The target is the N-terminal domain of a resolvase from Pseudonocardiaceae.

Target sequence: MDATPQARPAPLIYGYVWSARDQPERVADCQEALRQWSARRGWVLGAIFTDIGAPLDSADRIGFRGLLDALSLPNAAGMAVLDSGHLSPSANVVLEQVRQVRHLGAAVFVRDGGLPEAAAKLCQQQGQRTP

Starting binder sequence: MSEEERQRVIRIADYFLDPEIPKDYPPSRDDQANMIERILEAYPEAKPLLAEAIREHVGLDVTPEEYVAILRQ

Predicted complex (target, then binder):
Amino acid sequence: MDATPQARPAPLIYGYVWSARDQPERVADCQEALRQWSARRGWVLGAIFTDIGAPLDSADRIGFRGLLDALSLPNAAGMAVLDSGHLSPSANVVLEQVRQVRHLGAAVFVRDGGLPEAAAKLCQQQGQRTP
Amino acid sequence: MSEEERQRVIRIADYFLDPEIPKDYPPSRDDQANMIERILEAYPEAKPLLAEAIREHVGLDVTPEEYVAILRQ
Repeated sequence: MDATPQARPAPLIYGYVWSARDQPERVADCQEALRQWSARRGWVLGAIFTDIGAPLDSADRIGFRGLLDALSLPNAAGMAVLDSGHLSPSANVVLEQVRQVRHLGAAVFVRDGGLPEAAAKLCQQQGQRTP
Repeated sequence: MSEEERQRVIRIADYFLDPEIPKDYPPSRDDQANMIERILEAYPEAKPLLAEAIREHVGLDVTPEEYVAILRQ
């Protein structure tokens, strides 16, 4: 008899970190926080995609594009960020990014503070509904 | 495998394996191994594309499965 009969389909989640400036210690802290949060939630963390710098109004980042590509793979459940600032300081960019993720059928998990109003409507306050 | 799917696999492989992606935050060895396996689970026919990406970006002439084993040593 197996000692750990656990559910096979733990949700596969991809993490995302963005920093406007190249701050390696802060980025590493964010990455570690995502790993610890994922472990507490019982998620399988498939990878963490990270971007440094980008124009305020840009959603076209190499790491975020890679995240969308990973979310397009058949078994992805969603993405995770520590707060909406990792998506963008601009609510319009956050909305566009969330629209792209939701168009793929993937969830957006935010640990702290939720999403700007328009983006939250697309997700219905993910921190409360989709643990 | 459609052309869109092929390009998606190439972009994922480039992100994880290409040293020209931001060096300050390289993907971990576990992340690289996991993503190779996720791609092969989704698209077994992507094995030649992954082998080519490994040769191009890592400089090793190995199968994707062999590279995953190397990453997990």

All structures and changes in binding described here are computed predictions, not measurements.

## Variant 1: S28A

The starting binder is the first baseline, and its loop residue S28 makes no lasting contact with the target. Does S28A matter?

Predicted affinity rises, and S28A joins the baseline. The alanine makes no lasting contact either, so the contacts do not explain the gain.

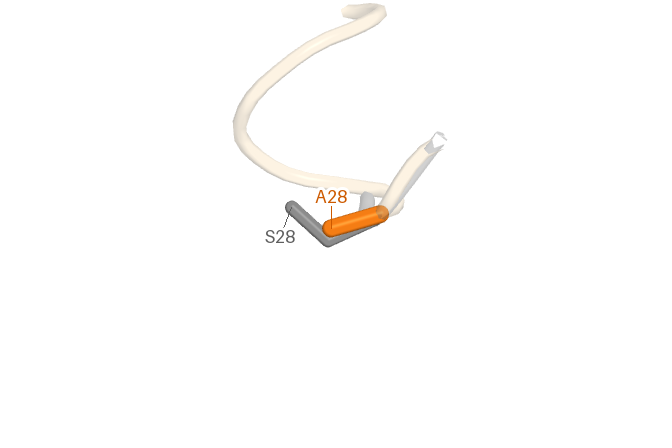
S28A, with the old side chain in gray and the new in orange; target residues, blue in close-ups, are too distant to appear. Only one of the repeated predictions is pictured each time, with dashes for its possible hydrogen bonds; the text counts only contacts that most of the models share.

## Variant 2: R8A

In the binder's first helix, R8 lies against target D69 and S72. What follows from R8A?

The variant underperforms in silico, so R8 stays. Alanine still meets target D69 but no longer reaches S72, which suggests that this position benefits from a long side chain.

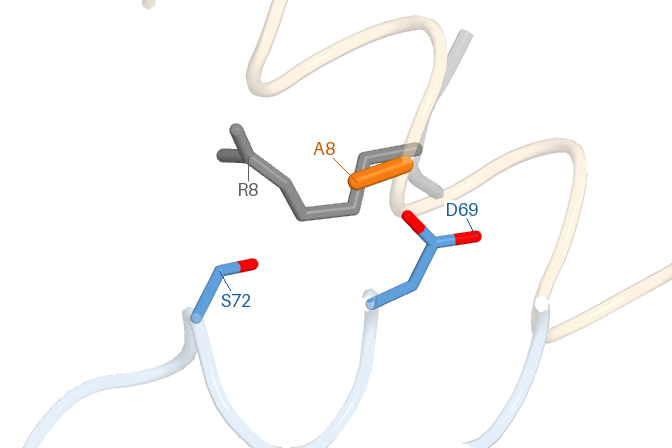
R8A beside target D69 and S72.

## Variant 3: A42M

A42, in the binder's second helix, rests against target P74. How does A42M fare?

Predicted affinity is essentially unchanged, and the baseline keeps A42. Methionine touches target L73 as well as P74, but extra nonpolar contact here seems to be worth little.

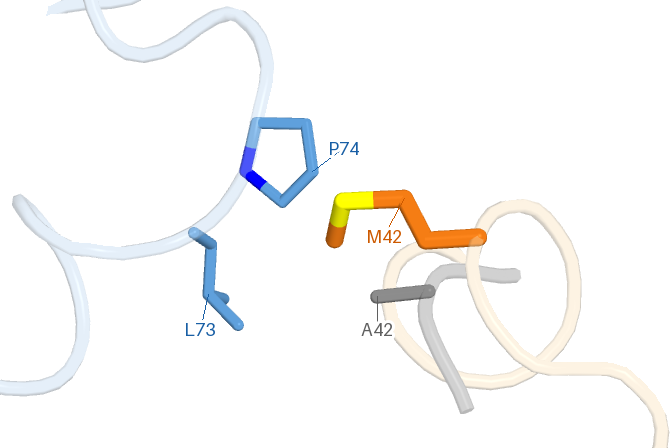
A42M with target L73 and P74.

## Variant 4: I12L

Binder I12, in the first helix, touches target D69 and L73. What happens when I12L moves the side chain's branch point?

Predicted affinity increases, and I12L is carried forward. Leucine keeps those neighbors and adds target F49, G66 and A70. Branching farther from the backbone probably lets it fill the space between the target's helix and strand. Elsewhere, binder Y25 settles against target D22, while binder R11 loses its packing with target D69 but keeps their salt bridge.

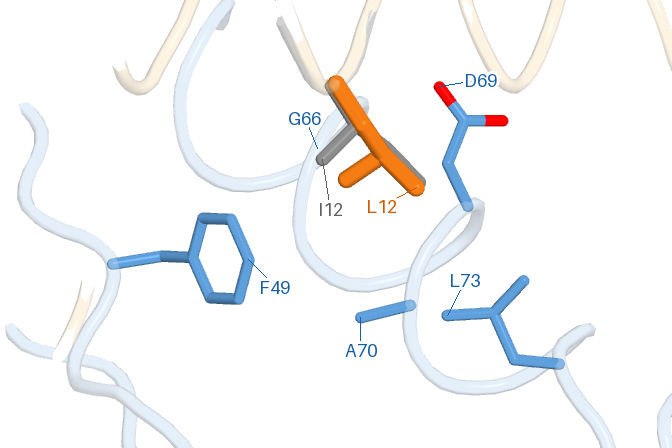
I12L among target F49, G66, D69, A70 and L73.

## Variant 5: Y25G and D31E

The binder's loop residue Y25 hydrogen-bonds to target D22 and also touches P24, V27 and I52. Binder D31, in the second helix, meets target A47 and hydrogen-bonds to the I48 backbone. What do Y25G and D31E do together?

The pair performs about like the baseline in silico and is not kept. Glycine gives up the tyrosine's contacts, and glutamate retains A47 without the hydrogen bond. Binder Y15 and M35 also lose touch with target I62 and A47, respectively. The contacts do not explain why these losses cost so little.

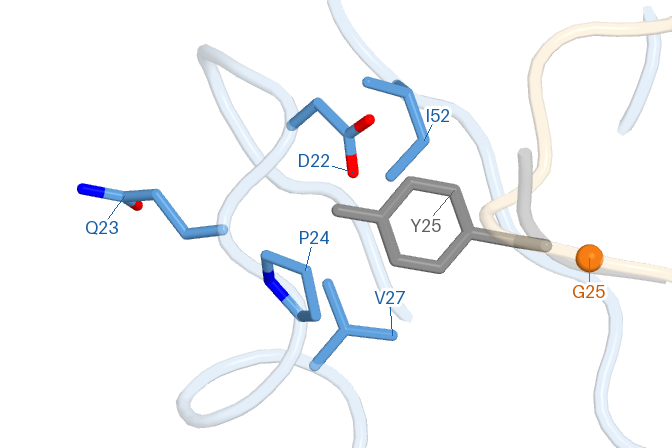
Y25G near target D22, Q23, P24, V27 and I52.

## Variant 6: L12F and Y43F

Binder L12 sits among target F49, G66, D69, A70 and L73, and the binder's loop residue Y43 also touches L73. How do L12F and Y43F compare with the baseline?

Predicted affinity falls sharply, and both changes are dropped. F43 still meets target L73, whereas F12 loses G66 and L73. A rigid ring fitting poorly in the leucine's space is the likelier cause, though neither change is tested alone.

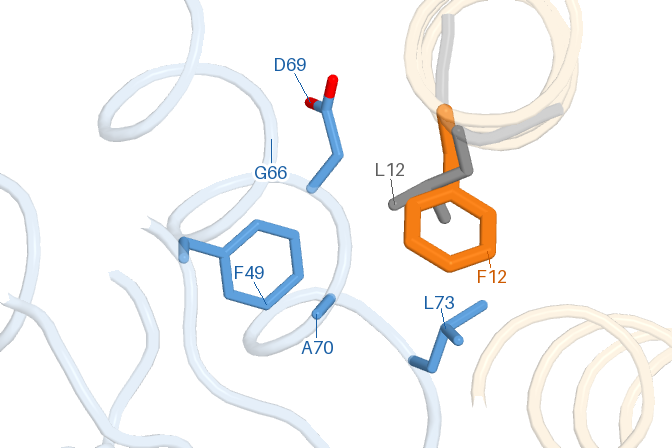
L12F with target F49, G66, D69, A70 and L73.

## Variant 7: L12G

Binder L12 spans the gap between target F49 and the helix bearing D69 and A70. What is the effect of L12G?

This variant underperforms by a wide margin in silico, so leucine remains. Glycine only grazes target D69. Binder M35 gains contact with target A70, and binder Y25 stops leaning on target D22. Removing the side chain probably leaves a nonpolar cavity, and glycine may also loosen the helix.

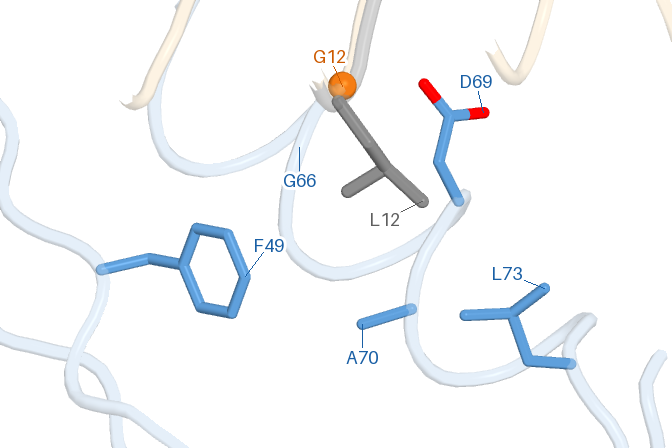
L12G facing target F49, G66, D69, A70 and L73.

## Variant 8: R11L and D31E

R11, in the binder's first helix, forms a salt bridge with target D69, while binder D31 engages target A47 and the I48 backbone. What comes of combining R11L with D31E?

Predicted affinity decreases, and the baseline stands. E31 preserves the aspartate's contacts, but L11 merely brushes D69. Among other shifts, binder L12 loses target F49 and G66, and binder D24 hydrogen-bonds to the target's I52 backbone while nearing the like-charged D51. The missing salt bridge is a plausible cause, although the pair does not isolate it.

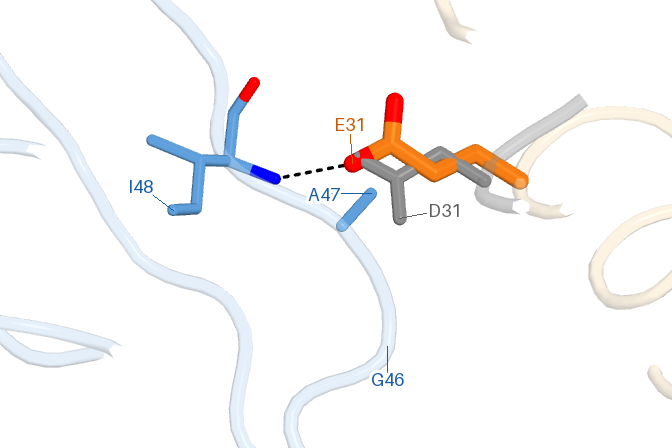
D31E beside target G46, A47 and I48.

## Variant 9: F16Y

In the binder's first helix, F16 lies over target A47 and F49. How does adding a hydroxyl through F16Y play out?

There is a large fall in predicted affinity, and F16 is retained. Tyrosine keeps target F49 but loses A47, and binder Y25 no longer rests against target D22. The hydroxyl may be forced into nonpolar surroundings, where it would shed water without finding a hydrogen-bond partner.

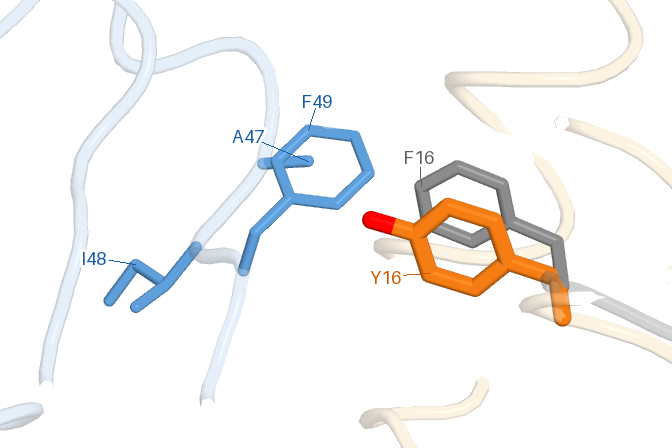
F16Y with target A47, I48 and F49.

## Variant 10: R11Q

Binder R11 pairs its positive charge with target D69. What happens with R11Q, which is polar but neutral?

Predicted affinity decreases steeply, so arginine stays. Glutamine makes only glancing contact with target R65 and D69. Both uncharged replacements at this position lose the salt bridge, and this single change suggests that the charge pairing matters.

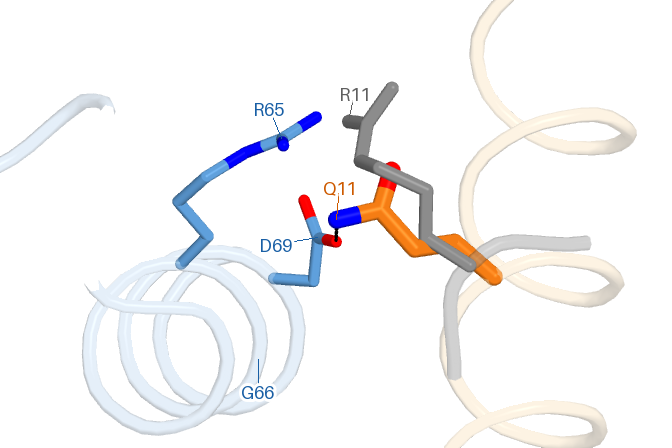
R11Q near target R65, G66 and D69.

## Variant 11: L12V

Binder L12 reaches target F49, G66, D69, A70 and L73. How does the smaller, still nonpolar side chain of L12V do?

In silico, it greatly underperforms the baseline and is discarded. Valine touches only target D69. Like isoleucine it branches next to the backbone, and it is shorter still, so the site appears to need leucine's reach and shape as well as its nonpolar character.

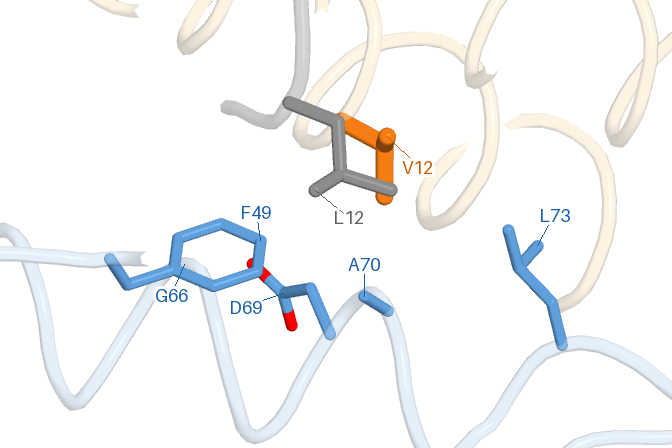
L12V among target F49, G66, D69, A70 and L73.

## Variant 12: Y25F and A42S

Binder Y25 hydrogen-bonds to target D22 and lies along P24, V27 and I52, while binder A42 meets target P74. Where do Y25F and A42S leave the design?

Predicted affinity holds roughly steady, and neither change is adopted. F25 loses target D22 but adds A28 and Q31, and S42 still meets P74. As with Y25G, the hydrogen bond to D22 looks dispensable.

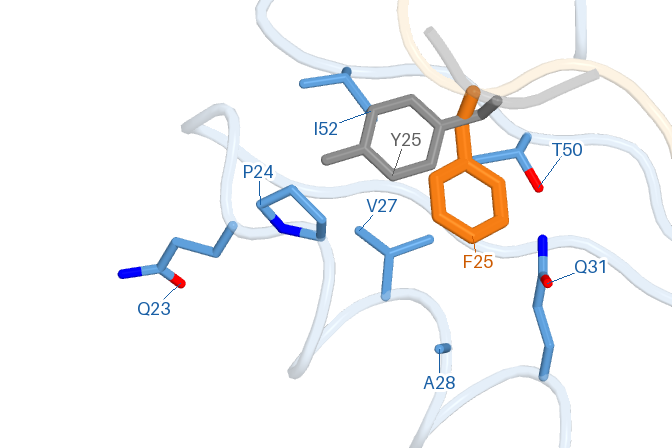
Y25F with nearby target residues, including P24, V27, A28, Q31 and I52.

## Variant 13: F16I

The ring of binder F16 contacts target A47 and F49. What results from F16I?

The variant is about level with the baseline in silico, and F16 stays. Isoleucine has no lasting target contact, so the ring's contacts seem not to be essential. The cost of F16Y therefore probably comes from its hydroxyl more than from losing A47.

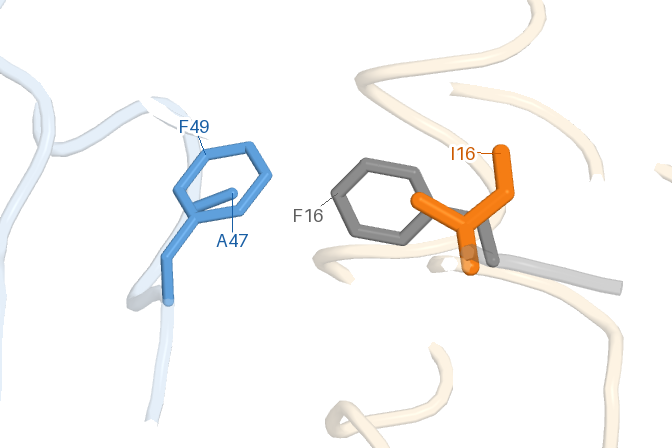
F16I beside target A47 and F49.

## Variant 14: P22M and R38I

The binder's loop residue P22 just grazes target T50, and R38, in its second helix, touches the target's L12. What do P22M and R38I bring?

Together they outperform the baseline in silico, and both are carried forward. M22 lies against target T50, I38 contacts target L12 and Y14, and binder N34 gains a hydrogen bond to the backbone of target G46. Nonpolar side chains plausibly cover these strand residues better, but the gain cannot be assigned to either change.

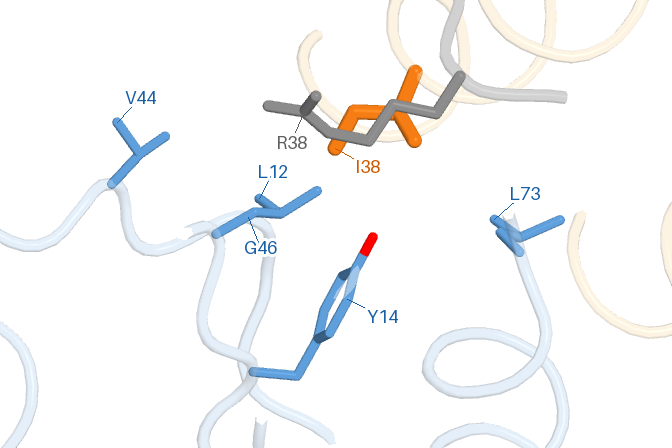
R38I with target L12, Y14, V44, G46 and L73.

## Variant 15: I39L and A42L

In the binder's second helix, I39 brushes target L73 and A42 rests on target P74. Do I39L and A42L shift the prediction?

Predicted affinity hardly moves, and the pair is set aside. L39 sits more fully against target L73, and L42 reaches L73, P74 and N75, while binder L12 loses target G66. As with A42M, more contact around this target loop seems to offer little.

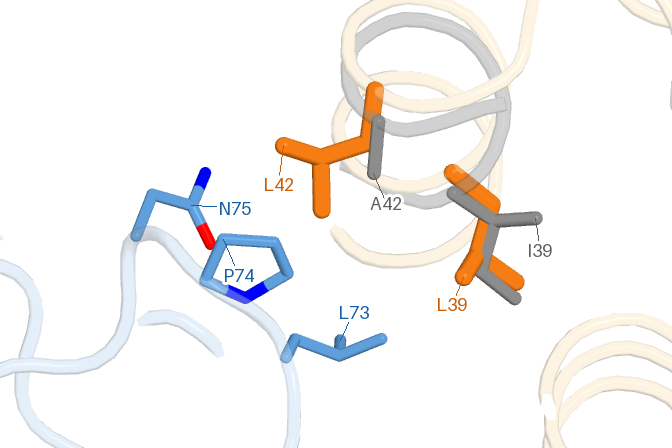
I39L and A42L near target L73, P74 and N75.

## Variant 16: Y25D and I38L

Binder Y25 now hydrogen-bonds to target D22 and the Q23 backbone and touches Q23, P24, V27 and I52. Binder I38 meets target L12 and Y14. How do Y25D and I38L fare?

The prediction shows no clear change in affinity, so the baseline is unaltered. D25 hydrogen-bonds to target Q31 and keeps I52, while L38 has the same partners as isoleucine. Position 25 again looks permissive, and either nonpolar isomer appears to serve at 38.

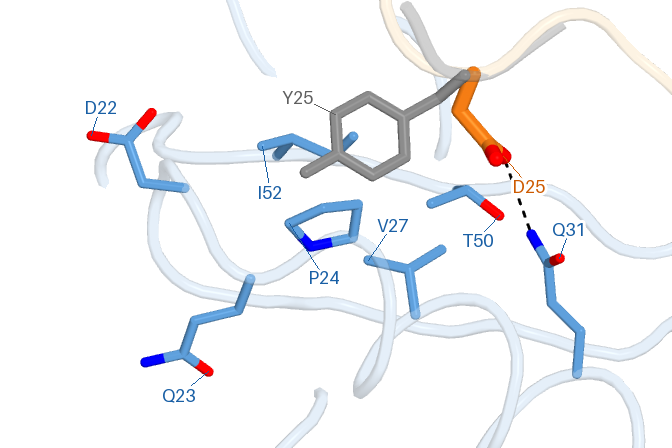
Y25D with surrounding target residues, including D22, Q23, Q31 and I52.

## Variant 17: Y15F

Y15, in the binder's first helix, lies against target F49, I62 and G63 and hydrogen-bonds to the T50 backbone. What does Y15F do?

It roughly matches the baseline in silico and is not taken up. Phenylalanine loses the hydrogen bond but keeps the ring's neighbors, which suggests that the hydroxyl adds little overall.

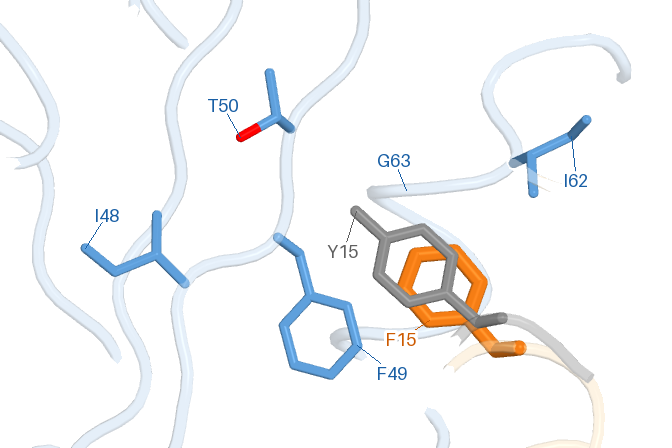
Y15F among target I48, F49, T50, I62 and G63.

## Variant 18: R8K and M22Y

Binder R8 touches target D69 and S72 and now forms a salt bridge with D69, while binder M22 rests on target T50. What is the outcome of R8K with M22Y?

Predicted affinity stays about the same, and neither change is kept. K8 lacks the salt bridge but touches target D69 and L73 and hydrogen-bonds to S72. Y22 makes no lasting contact. Lysine's new interactions may offset the losses, or the lost contacts may matter little.

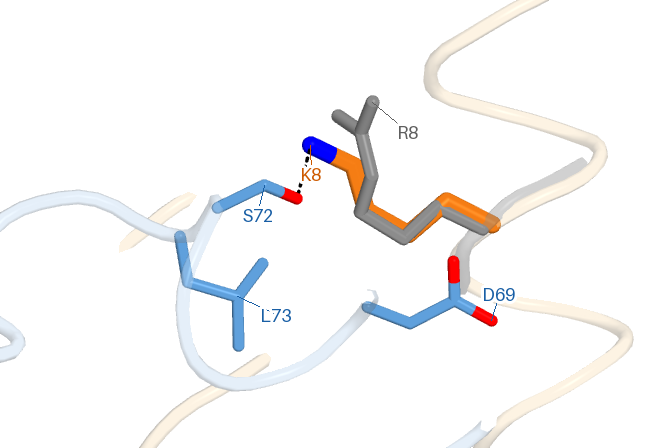
R8K beside target D69, S72 and L73.

## What this target wants from a binder

The best design of the series carries I12L, P22M, S28A and R38I. It far outperforms the starting binder in silico, and its interface is predicted with confidence.

Final binder sequence: MSEEERQRVIRLADYFLDPEIMKDYPPARDDQANMIEIILEAYPEAKPLLAEAIREHVGLDVTPEEYVAILRQ

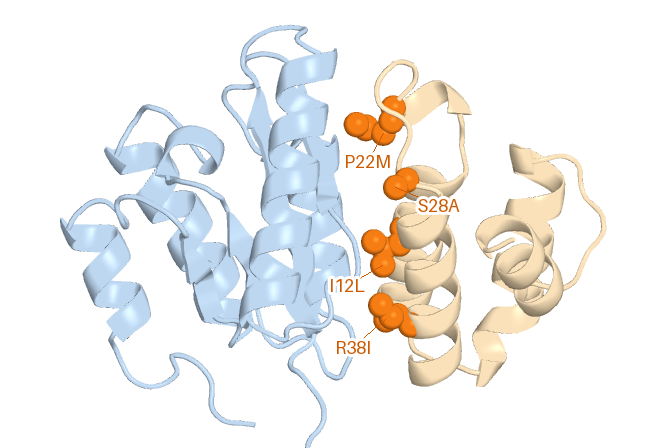
The final complex, with the target in pale blue, the binder in pale orange and side chains that differ from the start as orange spheres.

The predictions depend most clearly on the binder's first helix. They favor leucine at position 12, fitted between target F49 and the surface formed by G66, D69, A70 and L73, and arginine at 11 to pair with target D69. Position 8 appears to want a long side chain that reaches target S72, such as arginine or possibly lysine. Either tyrosine or phenylalanine serves at 15, and nonpolar phenylalanine or isoleucine at 16.

Elsewhere on the binder, the predictions favor alanine at 28 and the combination of methionine at 22 with isoleucine at 38, the latter facing target L12 and Y14. Positions 25 and 42 seem to tolerate varied side chains, and extra bulk near target P74 brings no predicted benefit.

The binder changes to avoid, by these predictions, are shortening position 8 to alanine, removing the charge at 11, placing tyrosine at 16, and replacing leucine at 12 with a smaller, beta-branched or, probably, aromatic residue.